# Swaps in a nanobody against a plasmid stabilization protein

Target, a plasmid stabilization protein from Bacteroidota: MAQNTIIWTQTASKQLREVLSFWNKRTHSNRFSNKLLDKIDQRLTLVASFPLEHPQTSLPEVRVAAMNHYSLFYKVKEGRIIIIAFWDNRQDPKKLLDILK

Starting nanobody, numbered sequentially along the chain: QVQLQESGGGLVEAGGSLRLSCLGSGLVSLVKLYGWFRQAPGKEREFVASIFTSNDNTNYADSVKGRFTISRDNAKNTVYLQMSSLKPEDTAVYYCAGALYSGGQVWGQGTQVTVSS

Co-folded model of the target and the binder:
């Protein structure tokens, strides 16, 4: 059986880059953002290994994997895991609905 | 090739503690991560905790963070879930599972945990 492939949407990719850029500027270093990337990679390995065991959202076929201050929103389609949002949980949840539409 | 067997489930009062064990047998070096999952009646099976075999890094569901601890004893090929401050909402069948470097999953048969109020 083929392993699930992780695909990032343009929106989710932009959200990730913005978060990494924010921390690079705030800390004047890439150490924190590199640690964040390691944690994201670890969480995505878990999601790819057990894609159907994370909570469903109220939106059809959208699941969420939380990781402290951030959440990965994703769909599972035919051996693919599509990351549709990388979300800072401290933001207004109304903005999240606009992204997930 | 890899088999997992849970033990340690039972009936416990709210606020109590319980430790689950997951014994691995066979070619356990193929397991890249172990996880605990649970399923309550009428609900989907949900992630509880995981541990990576390469570095023992752990992850927890928000609903159990601070109350549950996953650990492993490599010499005994055993993964543990220490549960404390148990709530009736924790009542479920608990499953041990492993994800393999070769791809795919292996699952135990589950152990029942019942938390009474």
């Amino acid at each position: 059986m083929a392993q699930n492939t992780i695909i990032w949407t343009q929106t989710a990719s932009k959200q990730l880059r913005e978060v990494l850029s924010f921390w690079n500027k705030r800390t004047h270093s890439n150490r924190f953002s590199n640690k964040l990337l390691d944690k994201i990679d670890q969480r995505l390995t878990l999601v790819a290994s057990f894609p159907l065991e994370h909570p469903q959202t109220s939106l059809p076929e959208v699941r969420v994997a939380a990781m402290n201050h951030y959440s990965l929103f994703y769909k599972v389609k035919e051996g693919r895991i599509i990351i549709i949002a990388f979300w800072d949980n401290r933001q207004d949840p109304k903005k999240l609905l606009d992204i997930l539409k | 090739q890899v088999q997992l067997q849970e033990s340690g489930g039972g009936l416990v009062e709210a606020g109590g503690s319980l430790r689950l064990s997951c014994l691995g047998s066979g070619l356990v070096s193929l397991v890249k991560l172990y996880g605990w999952f649970r399923q309550a009646p009428g609900k989907e099976r949900e992630f509880v905790a995981s541990i990576f075999t390469s570095n023992d890094n752990t992850n927890y569901a928000d609903s159990v963070k601070g109350r549950f601890t996953i650990s492993r004893d490599n010499a005994k090929n055993t993964v543990y879930l220490q549960m404390s401050s148990l709530k009736p909402e924790d009542t479920a069948v608990y499953y041990c599972a492993g994800a393999l470097y070769s791809g795919g999953q292996v699952w135990g048969q589950g152990t029942q945990v019942t938390v009474s109020s």

Binding was never measured; every structure and outcome here came from a computational prediction.

## 1. N57→R

Binder N57, in CDR2, lay against target Q42 and hydrogen-bonded to it. The predicted verdict on N57→R: destabilizing for binding.

Arginine still touched Q42, but the hydrogen bond was gone. In this setting the longer side chain seemed to give up a polar contact for nothing in return. The starting design remained the current lead.

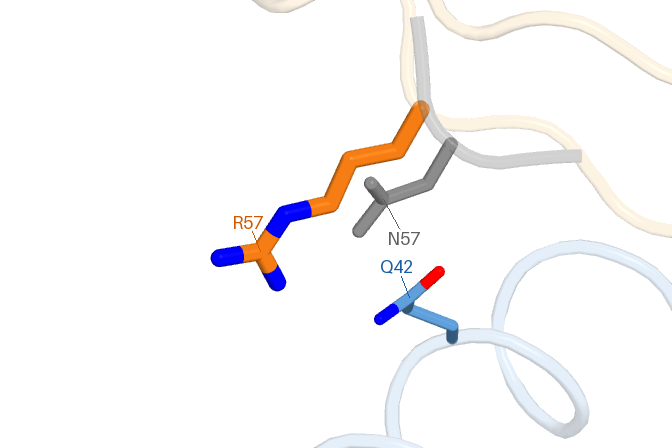
N57→R beside target Q42, with the old side chain in gray, the new one in orange and the target residue in blue. These views use one predicted model apiece and draw its polar contacts as dashes; the description keeps to bonds found in a majority of the models.

## 2. N59→T

Binder N59, also in CDR2, rested on target R43 and formed a hydrogen bond with it. Per the model, N59→T probably enhanced recognition of the target, and this mutant became the current lead.

Threonine lost the hydrogen bond but stayed against R43 and also reached target L46. Its methyl group may have suited this partly nonpolar helix face better than an amide did.

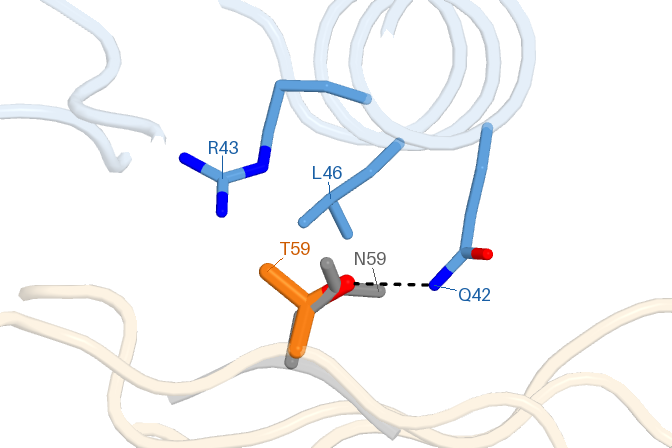
N59→T with target Q42, R43 and L46.

## 3. A99→N

Binder A99, in CDR3, sat against the ring of target loop residue F50. Putting asparagine there was expected to make binding much weaker.

The model could not place this mutant on the target with confidence, so it gave no reliable new contacts. A larger, polar group was plausibly a poor replacement for a methyl beside an aromatic ring. The swap was dropped.

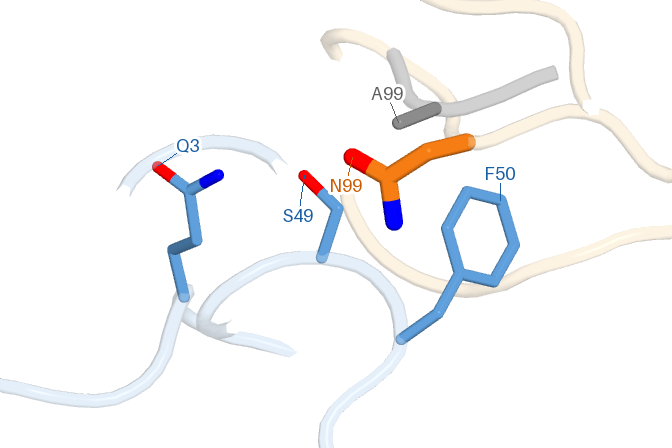
A99→N with target Q3, S49 and F50.

## 4. N57→R + A99→L

This mutant changed both binder N57, which hydrogen-bonded to target Q42, and binder A99, which touched target F50. Its computed strength of binding shrank sharply.

No dependable arrangement of the complex emerged. N57→R had already been unfavorable in the starting design, but this result could not divide the blame between the swaps. Neither was carried forward.

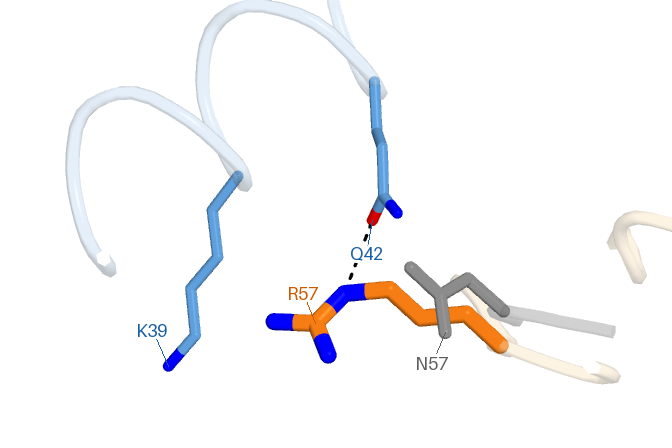
The N57→R swap of this pair, with target K39 and Q42.

## 5. A99→L

Here leucine alone replaced binder A99, the alanine against target F50. The prediction was a probable impairment, and the current lead stood.

Leucine touched target S49 instead of F50. Binder L33 and A97 also lost contact with F50, although binder R45 gained packing against target E53. Since asparagine and leucine had both fared poorly, size was the likelier problem than polarity: extra bulk appeared to disturb the cluster around the ring.

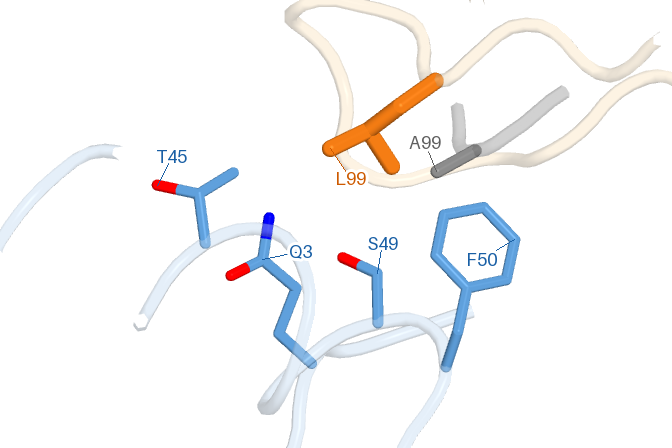
A99→L with target Q3, T45, S49 and F50.

## 6. S102→V

Binder S102, in CDR3, only grazed target M1. The modelled verdict on S102→V: strongly destabilizing for binding.

The complex was too uncertain to interpret, and so faint an original contact did not explain the loss. A β-branched side chain may have altered the shape of CDR3, but that was conjecture. Serine stayed.

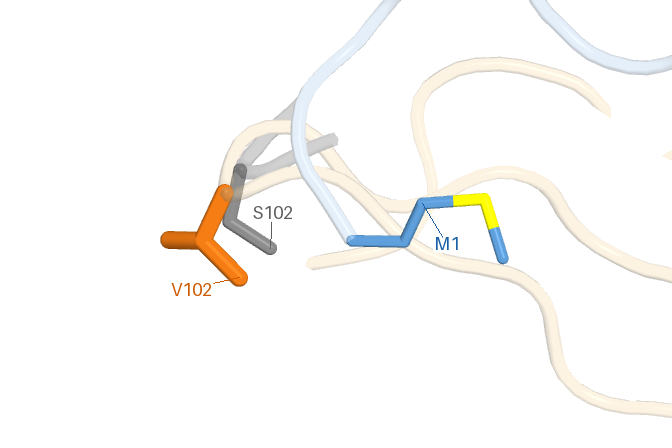
S102→V near target M1.

## 7. N57→D + S102→D

Aspartate replaced both binder N57, the hydrogen-bond partner of target Q42, and binder S102, which brushed target M1. According to the model, the pair probably impaired recognition severely.

No trustworthy binding geometry was found. The result resembled that of S102→V and raised the suspicion that position 102 was sensitive, although this mutant alone could not separate the swaps. The current lead was unchanged.

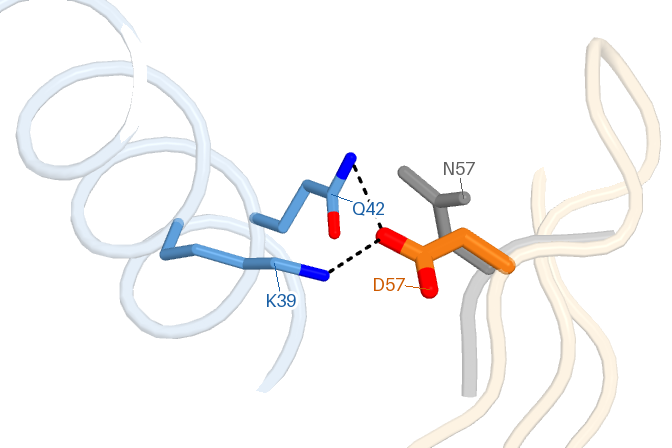
The N57→D swap of this pair, with target K39 and Q42.

## 8. T59→W + A97→W

Binder T59 lay against target R43 and L46, while binder A97, in CDR3, touched target F50. Adding tryptophan at both positions was predicted to make binding far weaker.

The model settled on no convincing complex. Either indole could have crowded the interface, with the jump from alanine being the greater change in size, but neither was tested alone. Both were discarded.

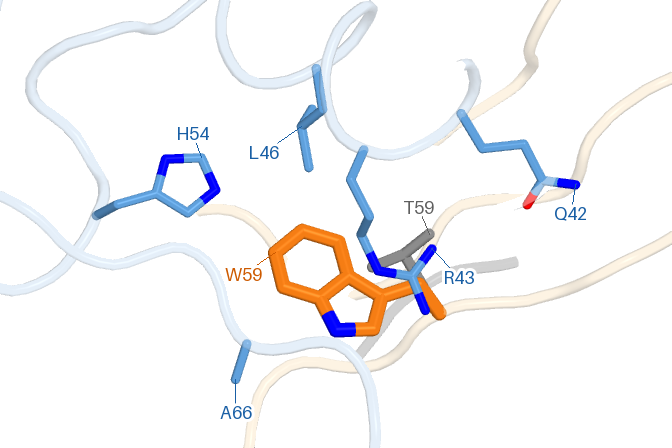
The T59→W swap of this pair, with target Q42, R43, L46, H54 and A66.

## 9. F52→Y

Binder F52, in CDR2, covered Q42 and T45 on the target helix. For the F52→Y mutant, the predicted strength of binding fell.

Tyrosine kept T45 but lost Q42. Binder T59 also came away from target L46, while binder R45 gained packing on target E53. Accommodating the added hydroxyl may have shifted CDR2 against the helix. Phenylalanine was retained.

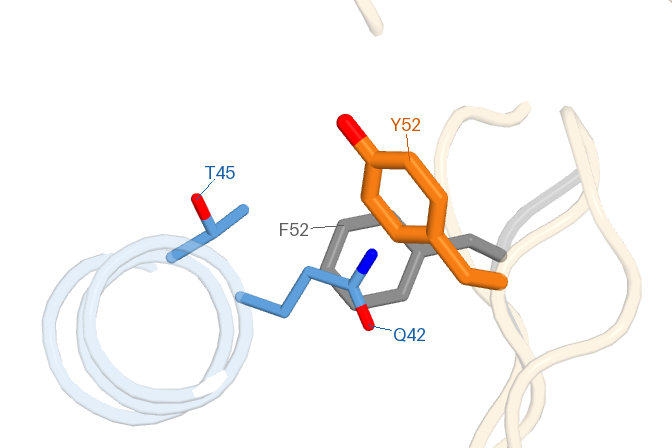
F52→Y with target Q42 and T45.

## 10. A97→I

The methyl group of binder A97 met target F50, as did binder L33, F37 and W107. A97→I was computed to be a probable impairment, and a large one.

The mutant had no reliable placement on the target. The space around F50 was probably too tight for a bigger side chain, even a hydrophobic one. The current lead kept its alanine.

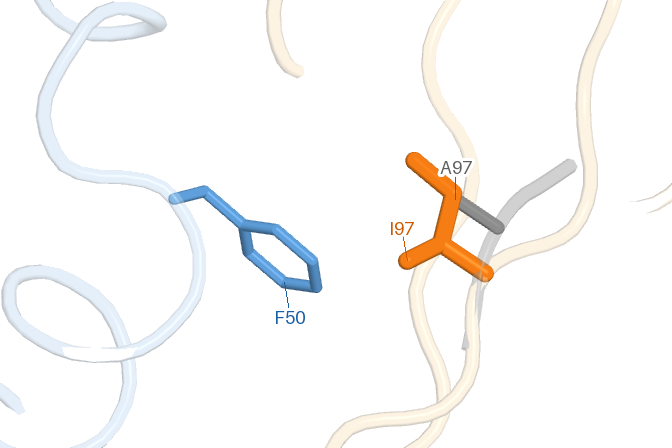
A97→I beside target F50.

## 11. N57→D

Binder N57, which touched and hydrogen-bonded to target Q42, became aspartate with no accompanying swap. The predicted verdict: about neutral for binding.

Aspartate, close to asparagine in shape, kept the hydrogen bond, which may have been enough here. It lost the packing on Q42, and binder T59 lost its contact with target R43. The result pointed to S102→D, or to the combination, as the trouble in mutant 7. The swap was not adopted.

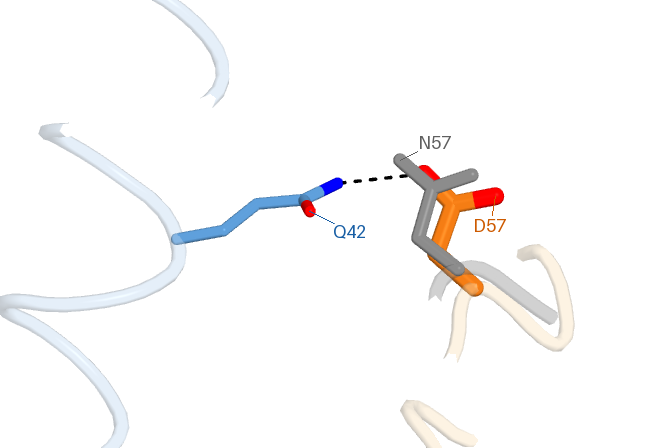
N57→D beside target Q42.

## 12. N57→R + T59→F

In the current lead, binder N57 hydrogen-bonded to target Q42, and binder T59 touched target R43 and L46. Per the model, N57→R + T59→F probably enhanced recognition greatly. This mutant became the current lead.

Arginine lay along target K39 and Q42 and, unlike in mutant 1, hydrogen-bonded to Q42. Phenylalanine spread across target K39, Q42, R43 and L46, and binder N55 gained a hydrogen bond to Q42. Long polar side chains have nonpolar stems that can support an aromatic ring, and the ring may in turn have helped position the arginine. T59→F was not tried alone, so the gain belonged to the pair.

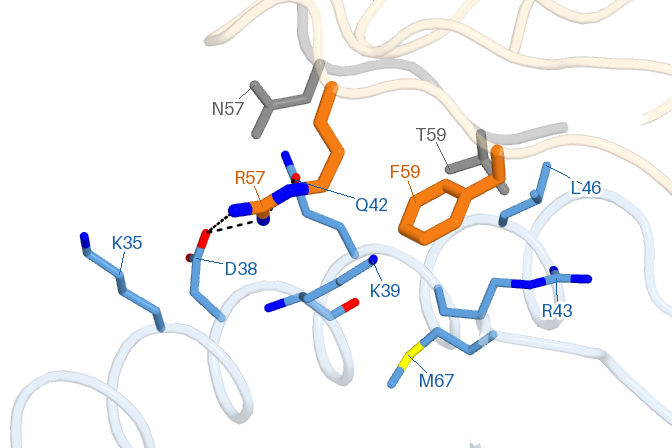
N57→R + T59→F with target K35, D38, K39, Q42, R43, L46 and M67.

## 13. L30→G

Binder L30, in CDR1, had no consistent contact with the target. Introducing glycine was expected to make binding tighter, and the swap joined the current lead.

Glycine made no lasting contact either, so the contacts did not explain the gain. Greater backbone freedom in CDR1 was one possibility.

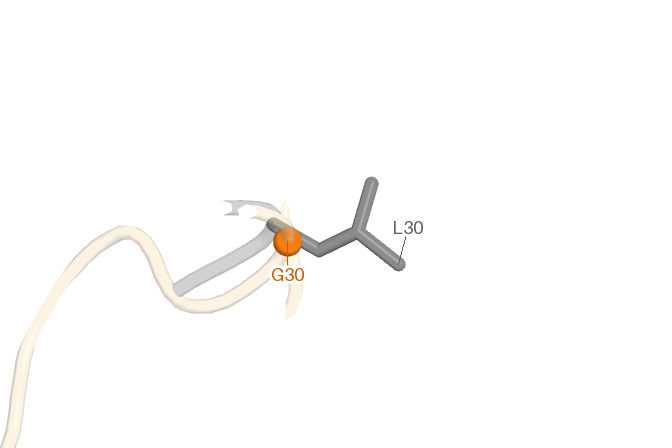
L30→G, with no target residue near enough to draw.

## 14. R57→N

Binder R57 now lay against target K39 and Q42, with hydrogen bonds to Q42 and to the backbone of target D38. On reverting it to asparagine, the modelled strength of binding shrank.

Asparagine kept only the hydrogen bond to Q42. With binder F59 present, arginine's reach along the helix appeared to be useful, although the same residue had been unfavorable in the starting design. Arginine stayed.

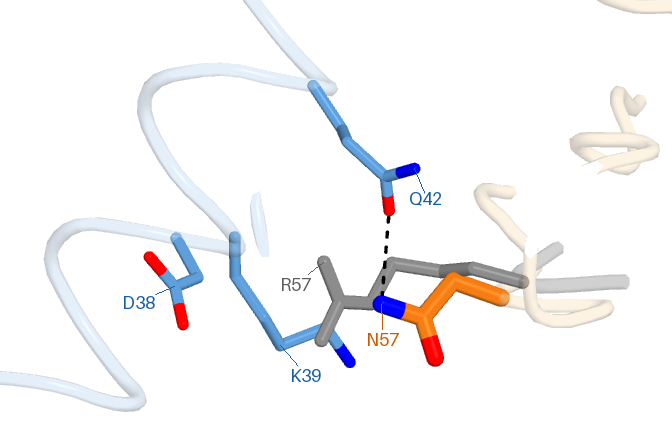
R57→N with target D38, K39 and Q42.

## 15. R57→D

This swap shortened binder R57, which spanned target D38, K39 and Q42, and reversed its charge. The model's reading was a probable impairment.

Aspartate still touched and hydrogen-bonded to Q42 but reached neither D38 nor K39. Binder F52 lost target L46, and binder F59 lost target K39. Because neutral asparagine had also fallen short, lost length was a simpler explanation than the negative charge. The current lead held.

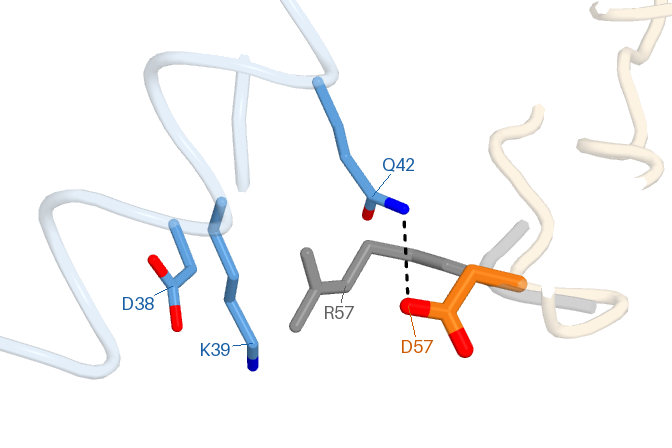
R57→D with target D38, K39 and Q42.

## 16. Y101→E

Binder Y101, in CDR3, did not engage the target in any sustained way. The computed verdict on Y101→E: roughly neutral for binding.

Glutamate found no regular partner either, which probably explained why trading a ring for a charge mattered so little. The swap was not kept.

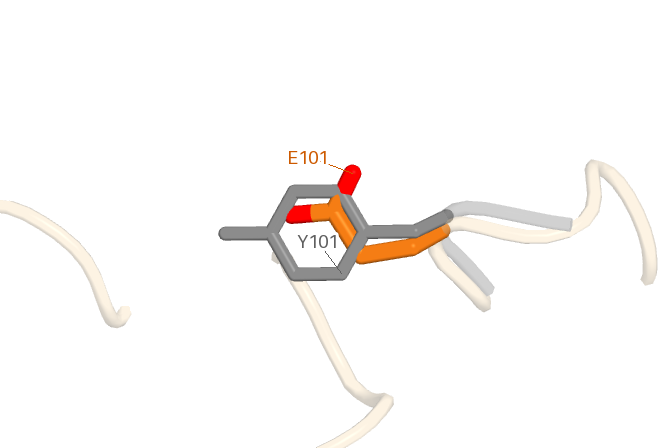
Y101→E, with no target residue close enough to show.

## 17. A97→M

Binder A97, next to target F50, was replaced by the flexible, unbranched methionine. This swap was predicted to make binding much weaker.

The model could not dock the mutant with any certainty. Isoleucine had behaved likewise, as had the pair containing tryptophan, so the limit at position 97 seemed to be volume more than branching. Alanine remained.

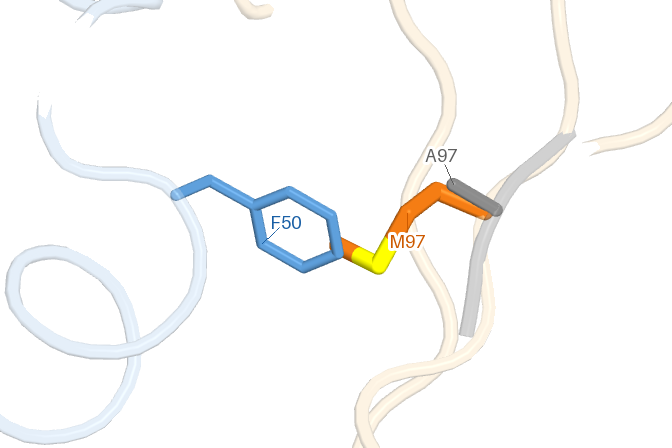
A97→M laid onto the earlier design's pose, with target F50.

## 18. Y101→F

This swap removed the hydroxyl from binder Y101, which had no persistent target contact. The prediction was a probable wash.

Phenylalanine likewise made no steady contact. Together with the glutamate result, this suggested that the side chain at position 101 contributed little to recognition. The current lead kept tyrosine.

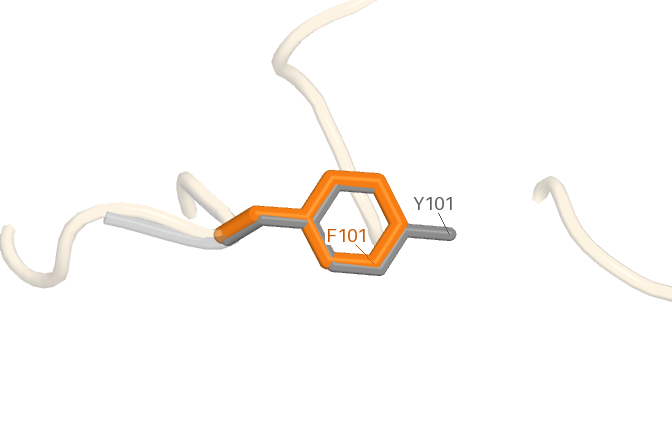
Y101→F, with no target residue within drawing range.

## The final design

The best design was mutant 13, which carried L30→G + N57→R + N59→F relative to the start, position 59 having passed through threonine. Its predicted binding was far better than that of the starting nanobody, and its interface was modelled with confidence.

Final sequence: QVQLQESGGGLVEAGGSLRLSCLGSGLVSGVKLYGWFRQAPGKEREFVASIFTSNDRTFYADSVKGRFTISRDNAKNTVYLQMSSLKPEDTAVYYCAGALYSGGQVWGQGTQVTVSS

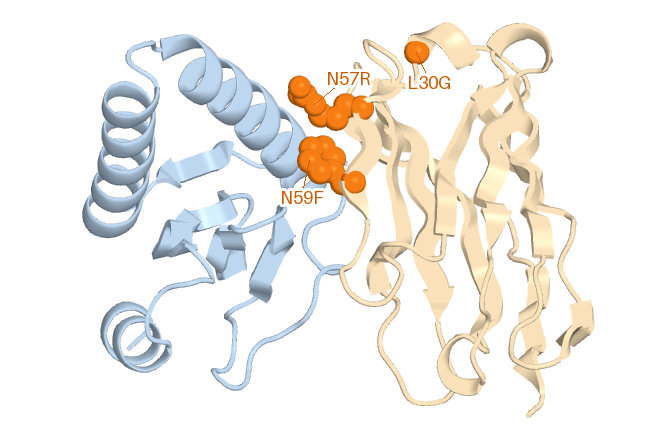
The whole final complex, with the target in pale blue, the binder in pale orange and the side chains that differ from the start as orange spheres.

## What this target wants from a binder

The predictions favored a close, mostly nonpolar enclosure for target F50, formed by binder L33, F37, A97, A99, Q105 and W107. Alanine suited positions 97 and 99, where every mutant with a larger residue fared worse.

Along the target helix from D38 to L46, they favored broad coverage by CDR2: phenylalanine at binder positions 52 and 59, and arginine at 57 when paired with F59. Target Q42 was central to this patch, lying against both rings and hydrogen-bonding to binder N55 and R57.

The binder framework supplied further predicted contacts. Its E44 and R45 formed salt bridges with target R63 and E53, respectively, while its F47 touched target L46 and H54 and made a backbone hydrogen bond with target E53. These positions were never varied, so their preferences remained untested.

Away from the main contacts, the predictions preferred glycine to leucine at binder position 30 and tolerated both swaps at 101. They argued against adding bulk near target F50, adding a hydroxyl to binder F52, shortening binder R57 once F59 was present, and replacing binder S102 with valine or, less certainly, aspartate.